Editing a nanobody against the flagellar secretion chaperone FliS

The target was FliS from Campylobacterales, possibly a single domain of it: MRQSAYNAYTQNQTGVYSPEKLIEMLYEGLLKFTSLAKRAIEMDDMEAKANYINRSTDIFIELLDSLSNDGSQMTAYLSGLYMHQIKSLAEANRKNSTQELDTIIHVVKVLLETWREETHVAAEVA

The starting nanobody, numbered sequentially along its chain, was: QVQLVESGGGLVQPGRSLRLSCAASGYDFPLFKHAWYRQAPGKQRELVASINVVGRTNYADSVKGRFTISRDNGKNTVYLQMNSLKPEDTAVYYCNVRRNSYWGQGTQVTVSS

Here is the predicted structure of the unmutated complex.
Amino acid sequence: MRQSAYNAYTQNQTGVYSPEKLIEMLYEGLLKFTSLAKRAIEMDDMEAKANYINRSTDIFIELLDSLSNDGSQMTAYLSGLYMHQIKSLAEANRKNSTQELDTIIHVVKVLLETWREETHVAAEVA
Amino acid sequence: QVQLVESGGGLVQPGRSLRLSCAASGYDFPLFKHAWYRQAPGKQRELVASINVVGRTNYADSVKGRFTISRDNGKNTVYLQMNSLKPEDTAVYYCNVRRNSYWGQGTQVTVSS
Repeated sequence: MRQSAYNAYTQNQTGVYSPEKLIEMLYEGLLKFTSLAKRAIEMDDMEAKANYINRSTDIFIELLDSLSNDGSQMTAYLSGLYMHQIKSLAEANRKNSTQELDTIIHVVKVLLETWREETHVAAEVA
Repeated sequence: QVQLVESGGGLVQPGRSLRLSCAASGYDFPLFKHAWYRQAPGKQRELVASINVVGRTNYADSVKGRFTISRDNGKNTVYLQMNSLKPEDTAVYYCNVRRNSYWGQGTQVTVSS
């Protein structure tokens, strides 16, 4: 009768990710690489710093590219927020400073927590 | 390390089809936008098609309606289905991870009567 729910779980375990899971993984990657960039600054490792800042920047760009073109207030807010984070990553790199990275980590934690709550609630209503 | 390996090129007659594959390894494949580019002799490399993280696609005008890009995140592979091939499609086709500018070795597609 309702085979789709079972198939969705099975297919996810075989490596097919939903768009919602992919966005969650992007936020998780931001936390990982921005935290590694902070660690690299603390350890005076400029090569690792540059590498991890670039990886975080790449993820924000993927998030920007993945936003819908629906013209909504939320889409506009997220677009501006992500662009601001990219500028802050560049500033942290230029200044060799962890202050901007701490702020980025906080913002991404809130985004990830909110995203998980929204997607968890949606799945349980279904 | 990042590896991109193209396959599926060849010599075909006009009007025929080919399917290109790009096998990827060494990075988190599902989390990146991927693209196919091509370069004909004496010309600059040009974008053919792209597919982003959530599956949204874009195509060059010259290939719209004939080519289809797709991805299989379970196999870490990007495809380019090329239908109704024309002599103008003759080029080396390259797979690309757009953001890090990593490229495969390329696969030759020749469309000739």

All structures and binding effects here were computed, and none was measured.

1. The edit F32K replaced a CDR1 phenylalanine that only grazed the target's E62. The prediction was that binding would probably improve if this edit were made, and it was carried forward. The lysine also barely reached E62, so the contacts did not explain the gain, though a positive charge may have suited the acidic surroundings better than an aromatic ring.

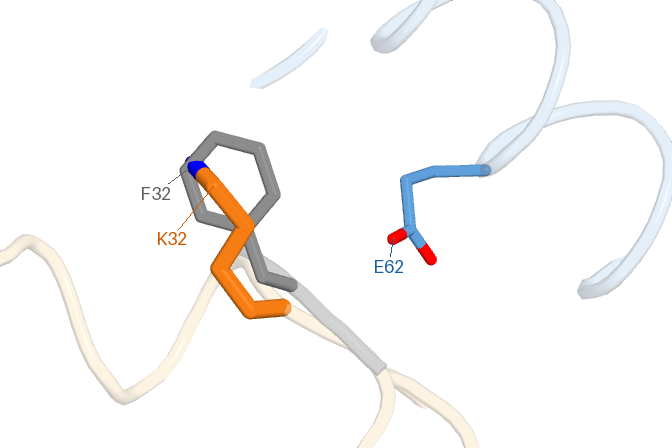
F32K near the target's E62, with the old side chain in gray, the new one in orange and target residues in blue. Each close-up shows one of several predicted models, with close polar atoms joined by dashes; the discussion ignores those that don't recur across predictions.

2. P30F in CDR1 came with R99V in CDR3. The proline had rested on the target's Y17, and the arginine on its I61. The pair was expected to lower affinity sharply and was dropped. No reliable binding pose emerged, so neither edit could be singled out.

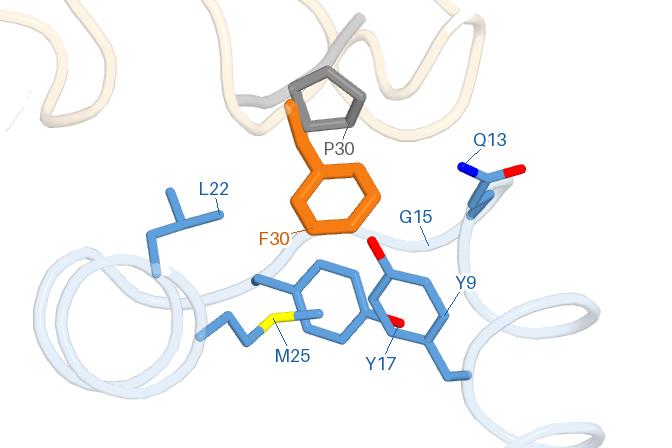
P30F with the target's Y17, L22 and M25.

3. L31I and V53T altered two hydrophobic contacts: L31 in CDR1 lay against the target's M25 and L26, and V53 in CDR2 against its L22 and E62. Scoring the pair suggested much poorer binding than the best design so far, and it was discarded. The binder could not be placed with confidence. Branching closer to the backbone at 31 or a polar hydroxyl at 53 might have disturbed the fit.

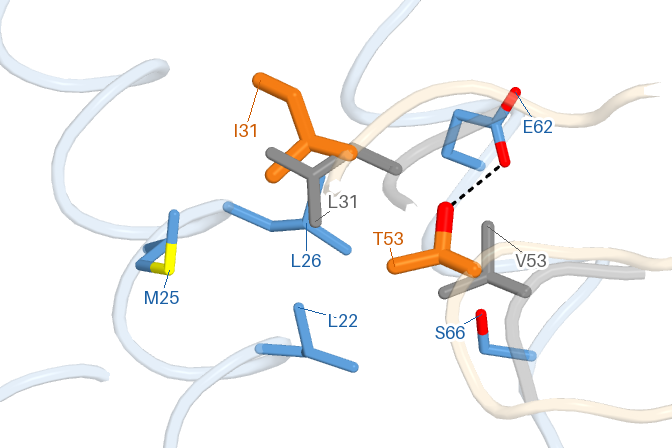
L31I and V53T beside the target's L22, M25, L26 and E62.

4. P30F was tried alone, again replacing the proline that touched the target's Y17. With this edit, predicted binding weakened greatly, so the proline stayed. The pose was again uncertain. P30F was thus enough for a loss like that in trial 2, perhaps because proline held CDR1 in shape or because the ring was too bulky.

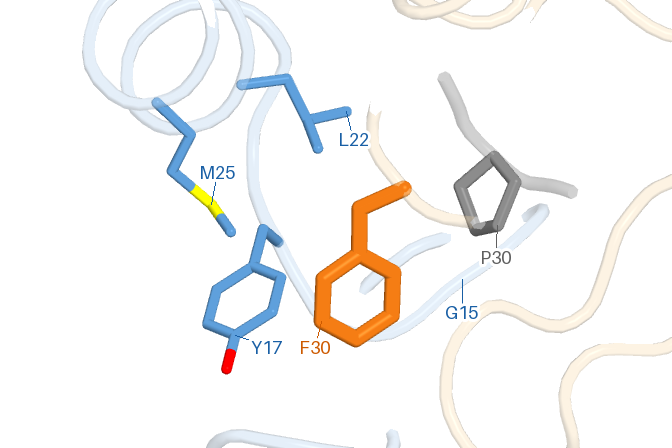
P30F near the target's G15, Y17, L22 and M25.

5. V53F enlarged the valine that sat against the target's L22 and E62. Had this edit been made, binding would probably have been badly compromised, and it was rejected. The ring kept both contacts and added the target's I23, L26, L63 and S66, while the binder's N73 gained a backbone hydrogen bond to the target's T14. The extra contacts brought no benefit, possibly because the ring crowded a site sized for something smaller.

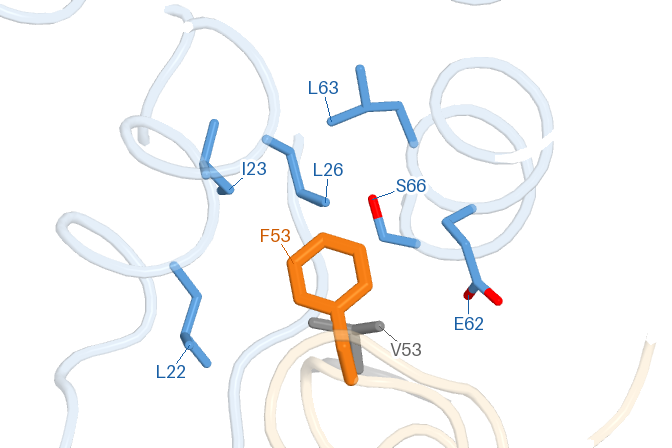
V53F among the target's L22, I23, L26, E62, L63 and S66.

6. N52H replaced a CDR2 asparagine that hydrogen-bonded to the backbone of the target's D65. It was expected to cut affinity severely and was not kept. No dependable pose was found. Histidine can also form hydrogen bonds, but its ring may have fitted poorly so close to the target's backbone.

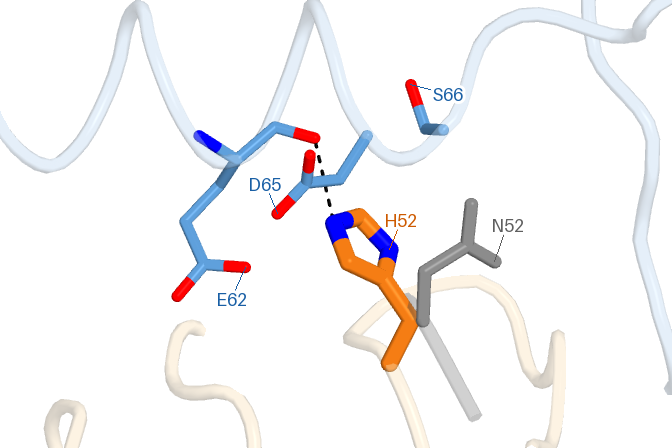
N52H beside the target's E62, D65 and S66.

7. K32Y and V53I changed the lysine at the edge of the target's E62 and the valine touching its L22 and E62. Scoring them suggested far poorer binding than the best design so far, and both were dropped. The model settled on no clear pose. Losing the charge at 32 or adding bulk at 53 would each have been consistent with earlier trials.

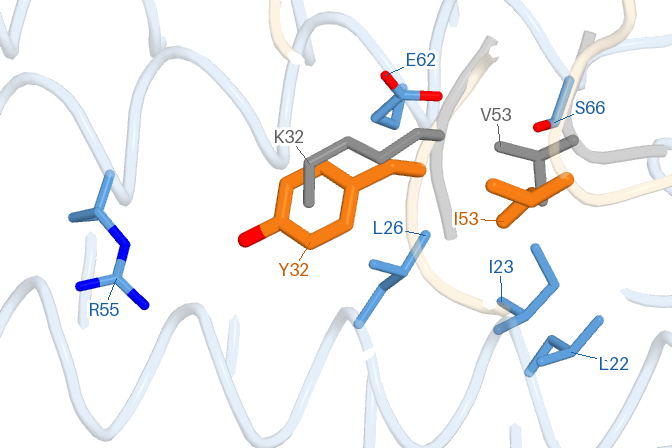
K32Y and V53I with the target's L22, L26, R55 and E62.

8. N52R put arginine in place of the asparagine bonded to the backbone of the target's D65. With this edit, modelled binding fell steeply, and the asparagine was retained. The pose was unreliable here too. A positive charge near an aspartate was evidently not enough, and the histidine and arginine results together hinted at limited room.

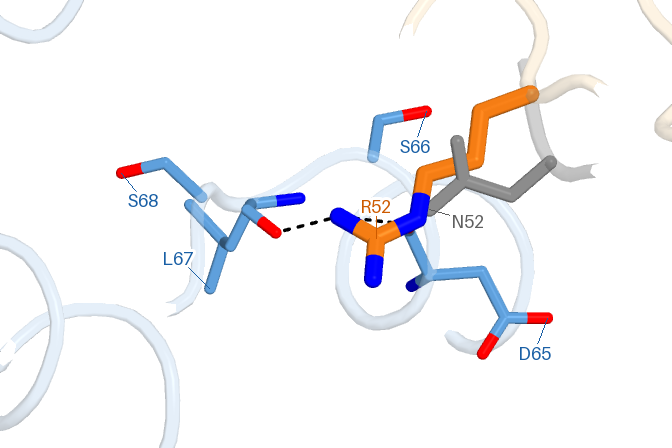
N52R next to the target's D65, S66, L67 and S68.

9. K33R was paired with V53P. K33 in CDR1 had a backbone hydrogen bond to the target's E62 and lay against its D65 in a salt bridge, while V53 touched its L22 and E62. If these edits were made, binding would probably suffer, so they were set aside. The pose shifted: R33 formed salt bridges with E62 and D65 but lost the backbone bond, and P53 traded L22 for L26. The binder's N52 switched its hydrogen bond from the target's D65 backbone to S66, and its P30 and R98 reached the target's M25 and D58, respectively. The new contacts apparently did not make up for those lost.

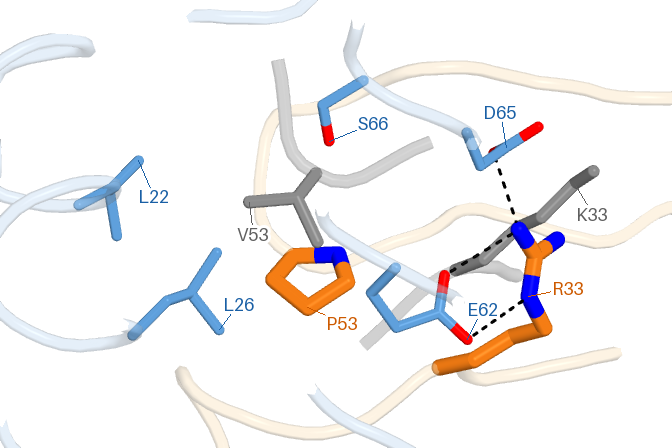
K33R and V53P with the target's L22, L26, E62, D65 and S66.

10. L31I was tried alone, at the leucine lying against the target's M25 and L26. It was expected to lower affinity and was not adopted. Isoleucine touched the same residues, so the contacts offered no explanation, though its earlier branch point may have fitted less well. The loss was milder than in trial 3, suggesting that V53T had added to the damage there.

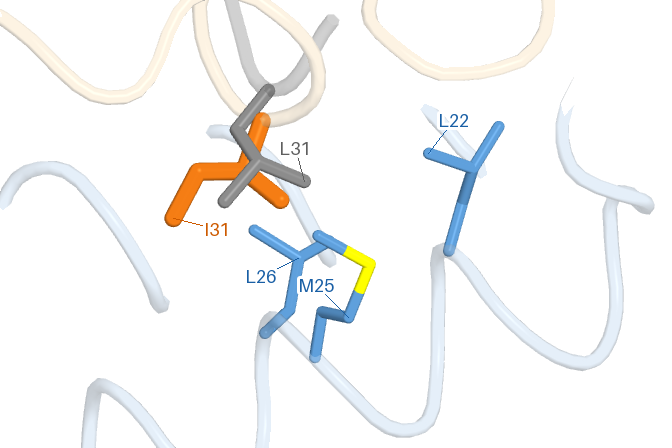
L31I against the target's L22, M25 and L26.

11. V54I in CDR2 came with R98H in CDR3. The valine touched the target's I23 and S66, whereas the arginine had no consistent contact. Scoring the pair suggested better binding, and it became the best design so far. I54 kept the old contacts and reached the target's P19, H98 lay against and hydrogen-bonded to its E62, and the binder's K32 gained a salt bridge to its D58. Fuller hydrophobic packing and the new polar bonds could both have helped, but neither edit was tested alone.

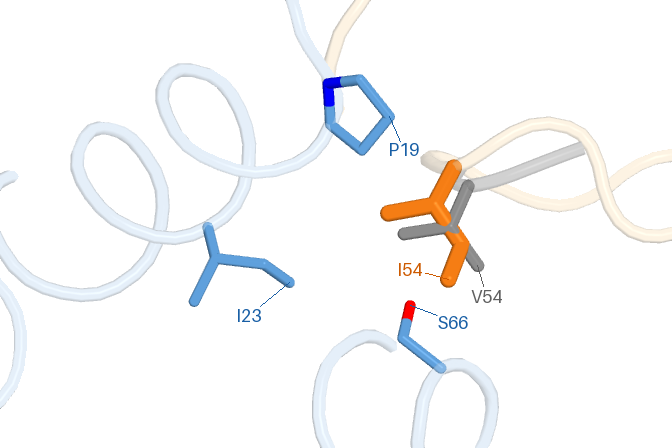
V54I with the target's P19, I23 and S66.

12. L31Y and N52R replaced the leucine on the target's M25 and L26 and the asparagine bonded to both the backbone and side chain of its D65. With these edits, predicted binding weakened drastically, and they were discarded. In a shifted pose, Y31 extended to the target's G29, F33 and I59, and the binder's D28 reached the target's F33 and R55. R52 kept only the backbone bond and pressed against D65, which the binder's K33 no longer contacted, while P30 moved from the target's Y17 to M25. Given trial 8, N52R was the likelier cause, perhaps by displacing K33.

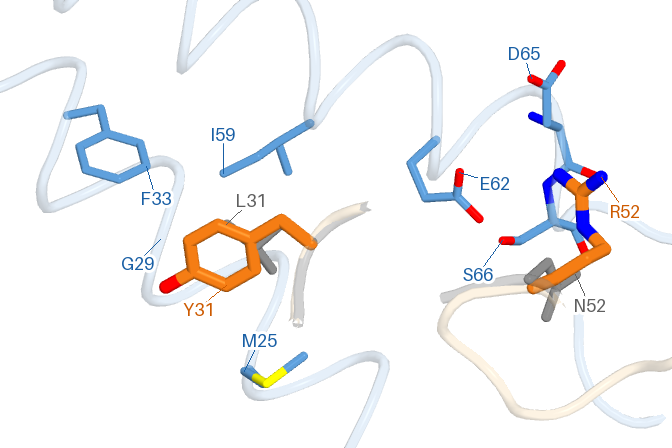
L31Y and N52R near the target's M25, F33, I59 and D65, with the old binder laid onto the new pose.

13. V53L lengthened the valine touching the target's L22 and E62. Had it been made, binding would probably have been much weaker, so valine stayed. Leucine touched L22 and L26 but left E62. The binder's L31 picked up the target's L22, and K32 lost its salt bridge to the target's D58. As with phenylalanine, extra bulk may have kept the binder from seating properly.

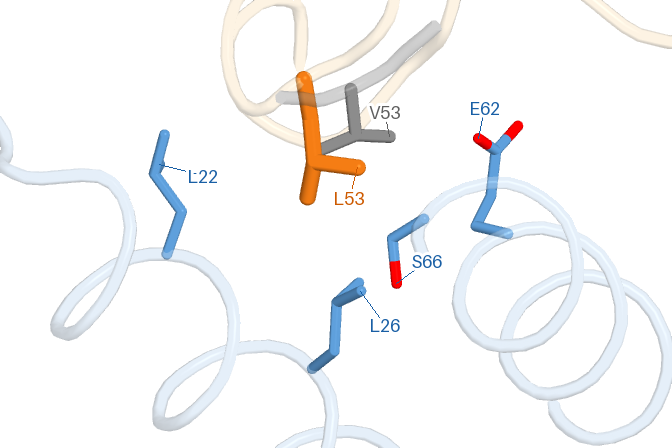
V53L among the target's L22, L26, E62 and S66.

14. K32R and I54R changed the lysine bridged to the target's D58 and the isoleucine covering its P19, I23 and S66. They were expected to reduce affinity greatly and were dropped. R32 only brushed D58 and E62. R54 stayed on P19 and I23 but left S66, and the binder's R56 lost its hydrogen bond to that serine's backbone. The lost salt bridge and a charge on a nonpolar patch were both plausible causes.

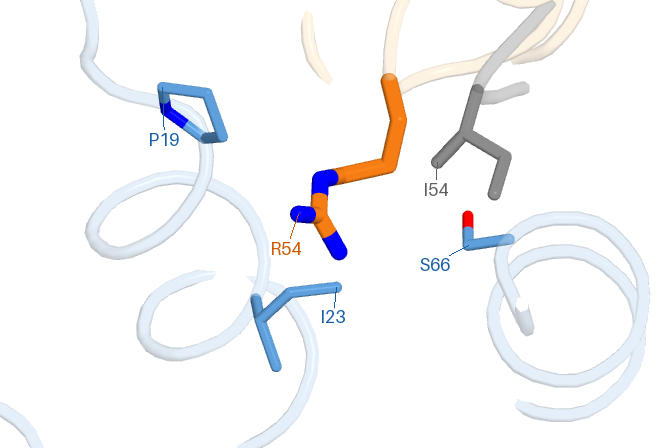
I54R beside the target's P19, I23 and S66.

15. L31F was combined with R99L. L31 lay on the target's M25 and L26, while R99 touched its D58 and I61 and formed a salt bridge with D58. Scoring the pair suggested better binding, and both edits were carried forward. The pose shifted, with F31 leaving M25 to cover the target's L26, G29, F33 and I59, and L99 holding D58 and I61 without the salt bridge. The binder's D28 met the target's F33 and bridged to its R55, and K32 settled against D58. P30 lost the target's Y17, and N52 lost its bonds to D65. Broader hydrophobic packing probably outweighed these losses, although the credit could not be divided between the edits.

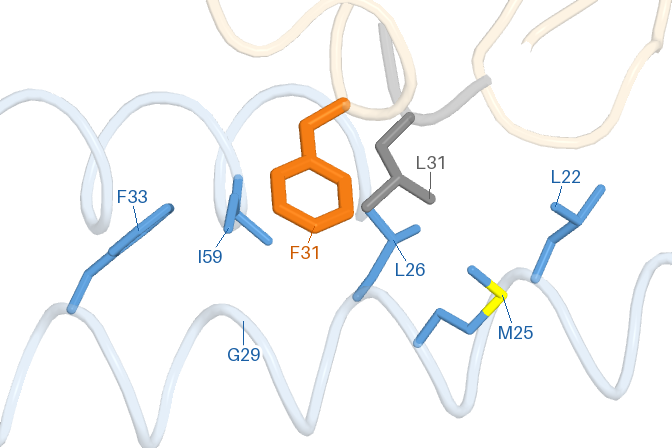
L31F with the target's M25, L26, G29, F33 and I59.

16. K32Y and H98R replaced the lysine bridged to the target's D58 and the histidine hydrogen-bonded to its E62. With these edits, computed binding was far weaker than for the best design so far, and neither was kept. Y32 touched D58 but could not form a salt bridge. R98 bridged to E62 and lay on the target's I61, while the binder's L99 lost both D58 and I61. The missing charge at 32 or displacement of L99 by the arginine could have been responsible.

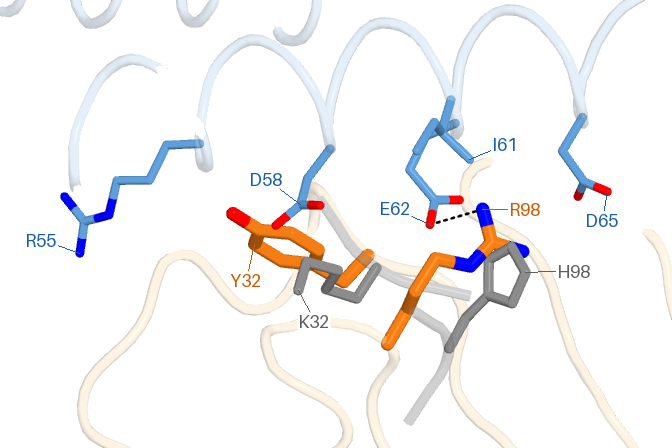
K32Y and H98R near the target's D58, I61 and E62.

The best design overall came from trial 15. It carried L31F, F32K, V54I, R98H and R99L, had a confidently modelled interface, and was predicted to bind far better than the start.

Its sequence was: QVQLVESGGGLVQPGRSLRLSCAASGYDFPFKKHAWYRQAPGKQRELVASINVIGRTNYADSVKGRFTISRDNGKNTVYLQMNSLKPEDTAVYYCNVHLNSYWGQGTQVTVSS

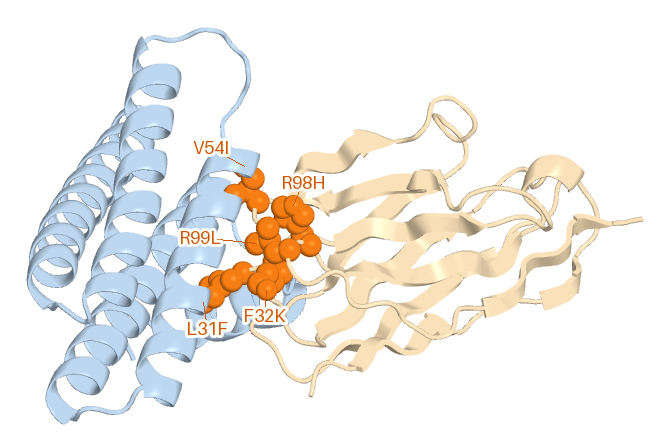
The final complex, with the target in pale blue, the binder in pale orange and side chains that differ from the start as orange spheres.

On the target's nonpolar helical surface, the predictions favored phenylalanine at binder position 31 against L26, G29, F33 and I59, a compact valine at 53 against L26 and E62, isoleucine at 54 against P19 and I23, and leucine at 99 against I61. For its acidic residues, they favored lysine at 32 for D58, lysine at 33 for D65 and E62, and histidine at 98 for E62. The binder's D28 and R56 completed the interface at the target's R55 and the S66 backbone. The choices at 31, 54, 98 and 99 were supported only as pairs of edits.

The predictions disfavored phenylalanine at 30, isoleucine at 31, and larger side chains at 52 and 53. P30 and N52 were best left alone, even though their original contacts had gone from the final pose. Every trial that introduced an arginine also lost ground, usually alongside another edit, so side chains that fitted the surface appeared to matter more than simply adding positive charge or contacts.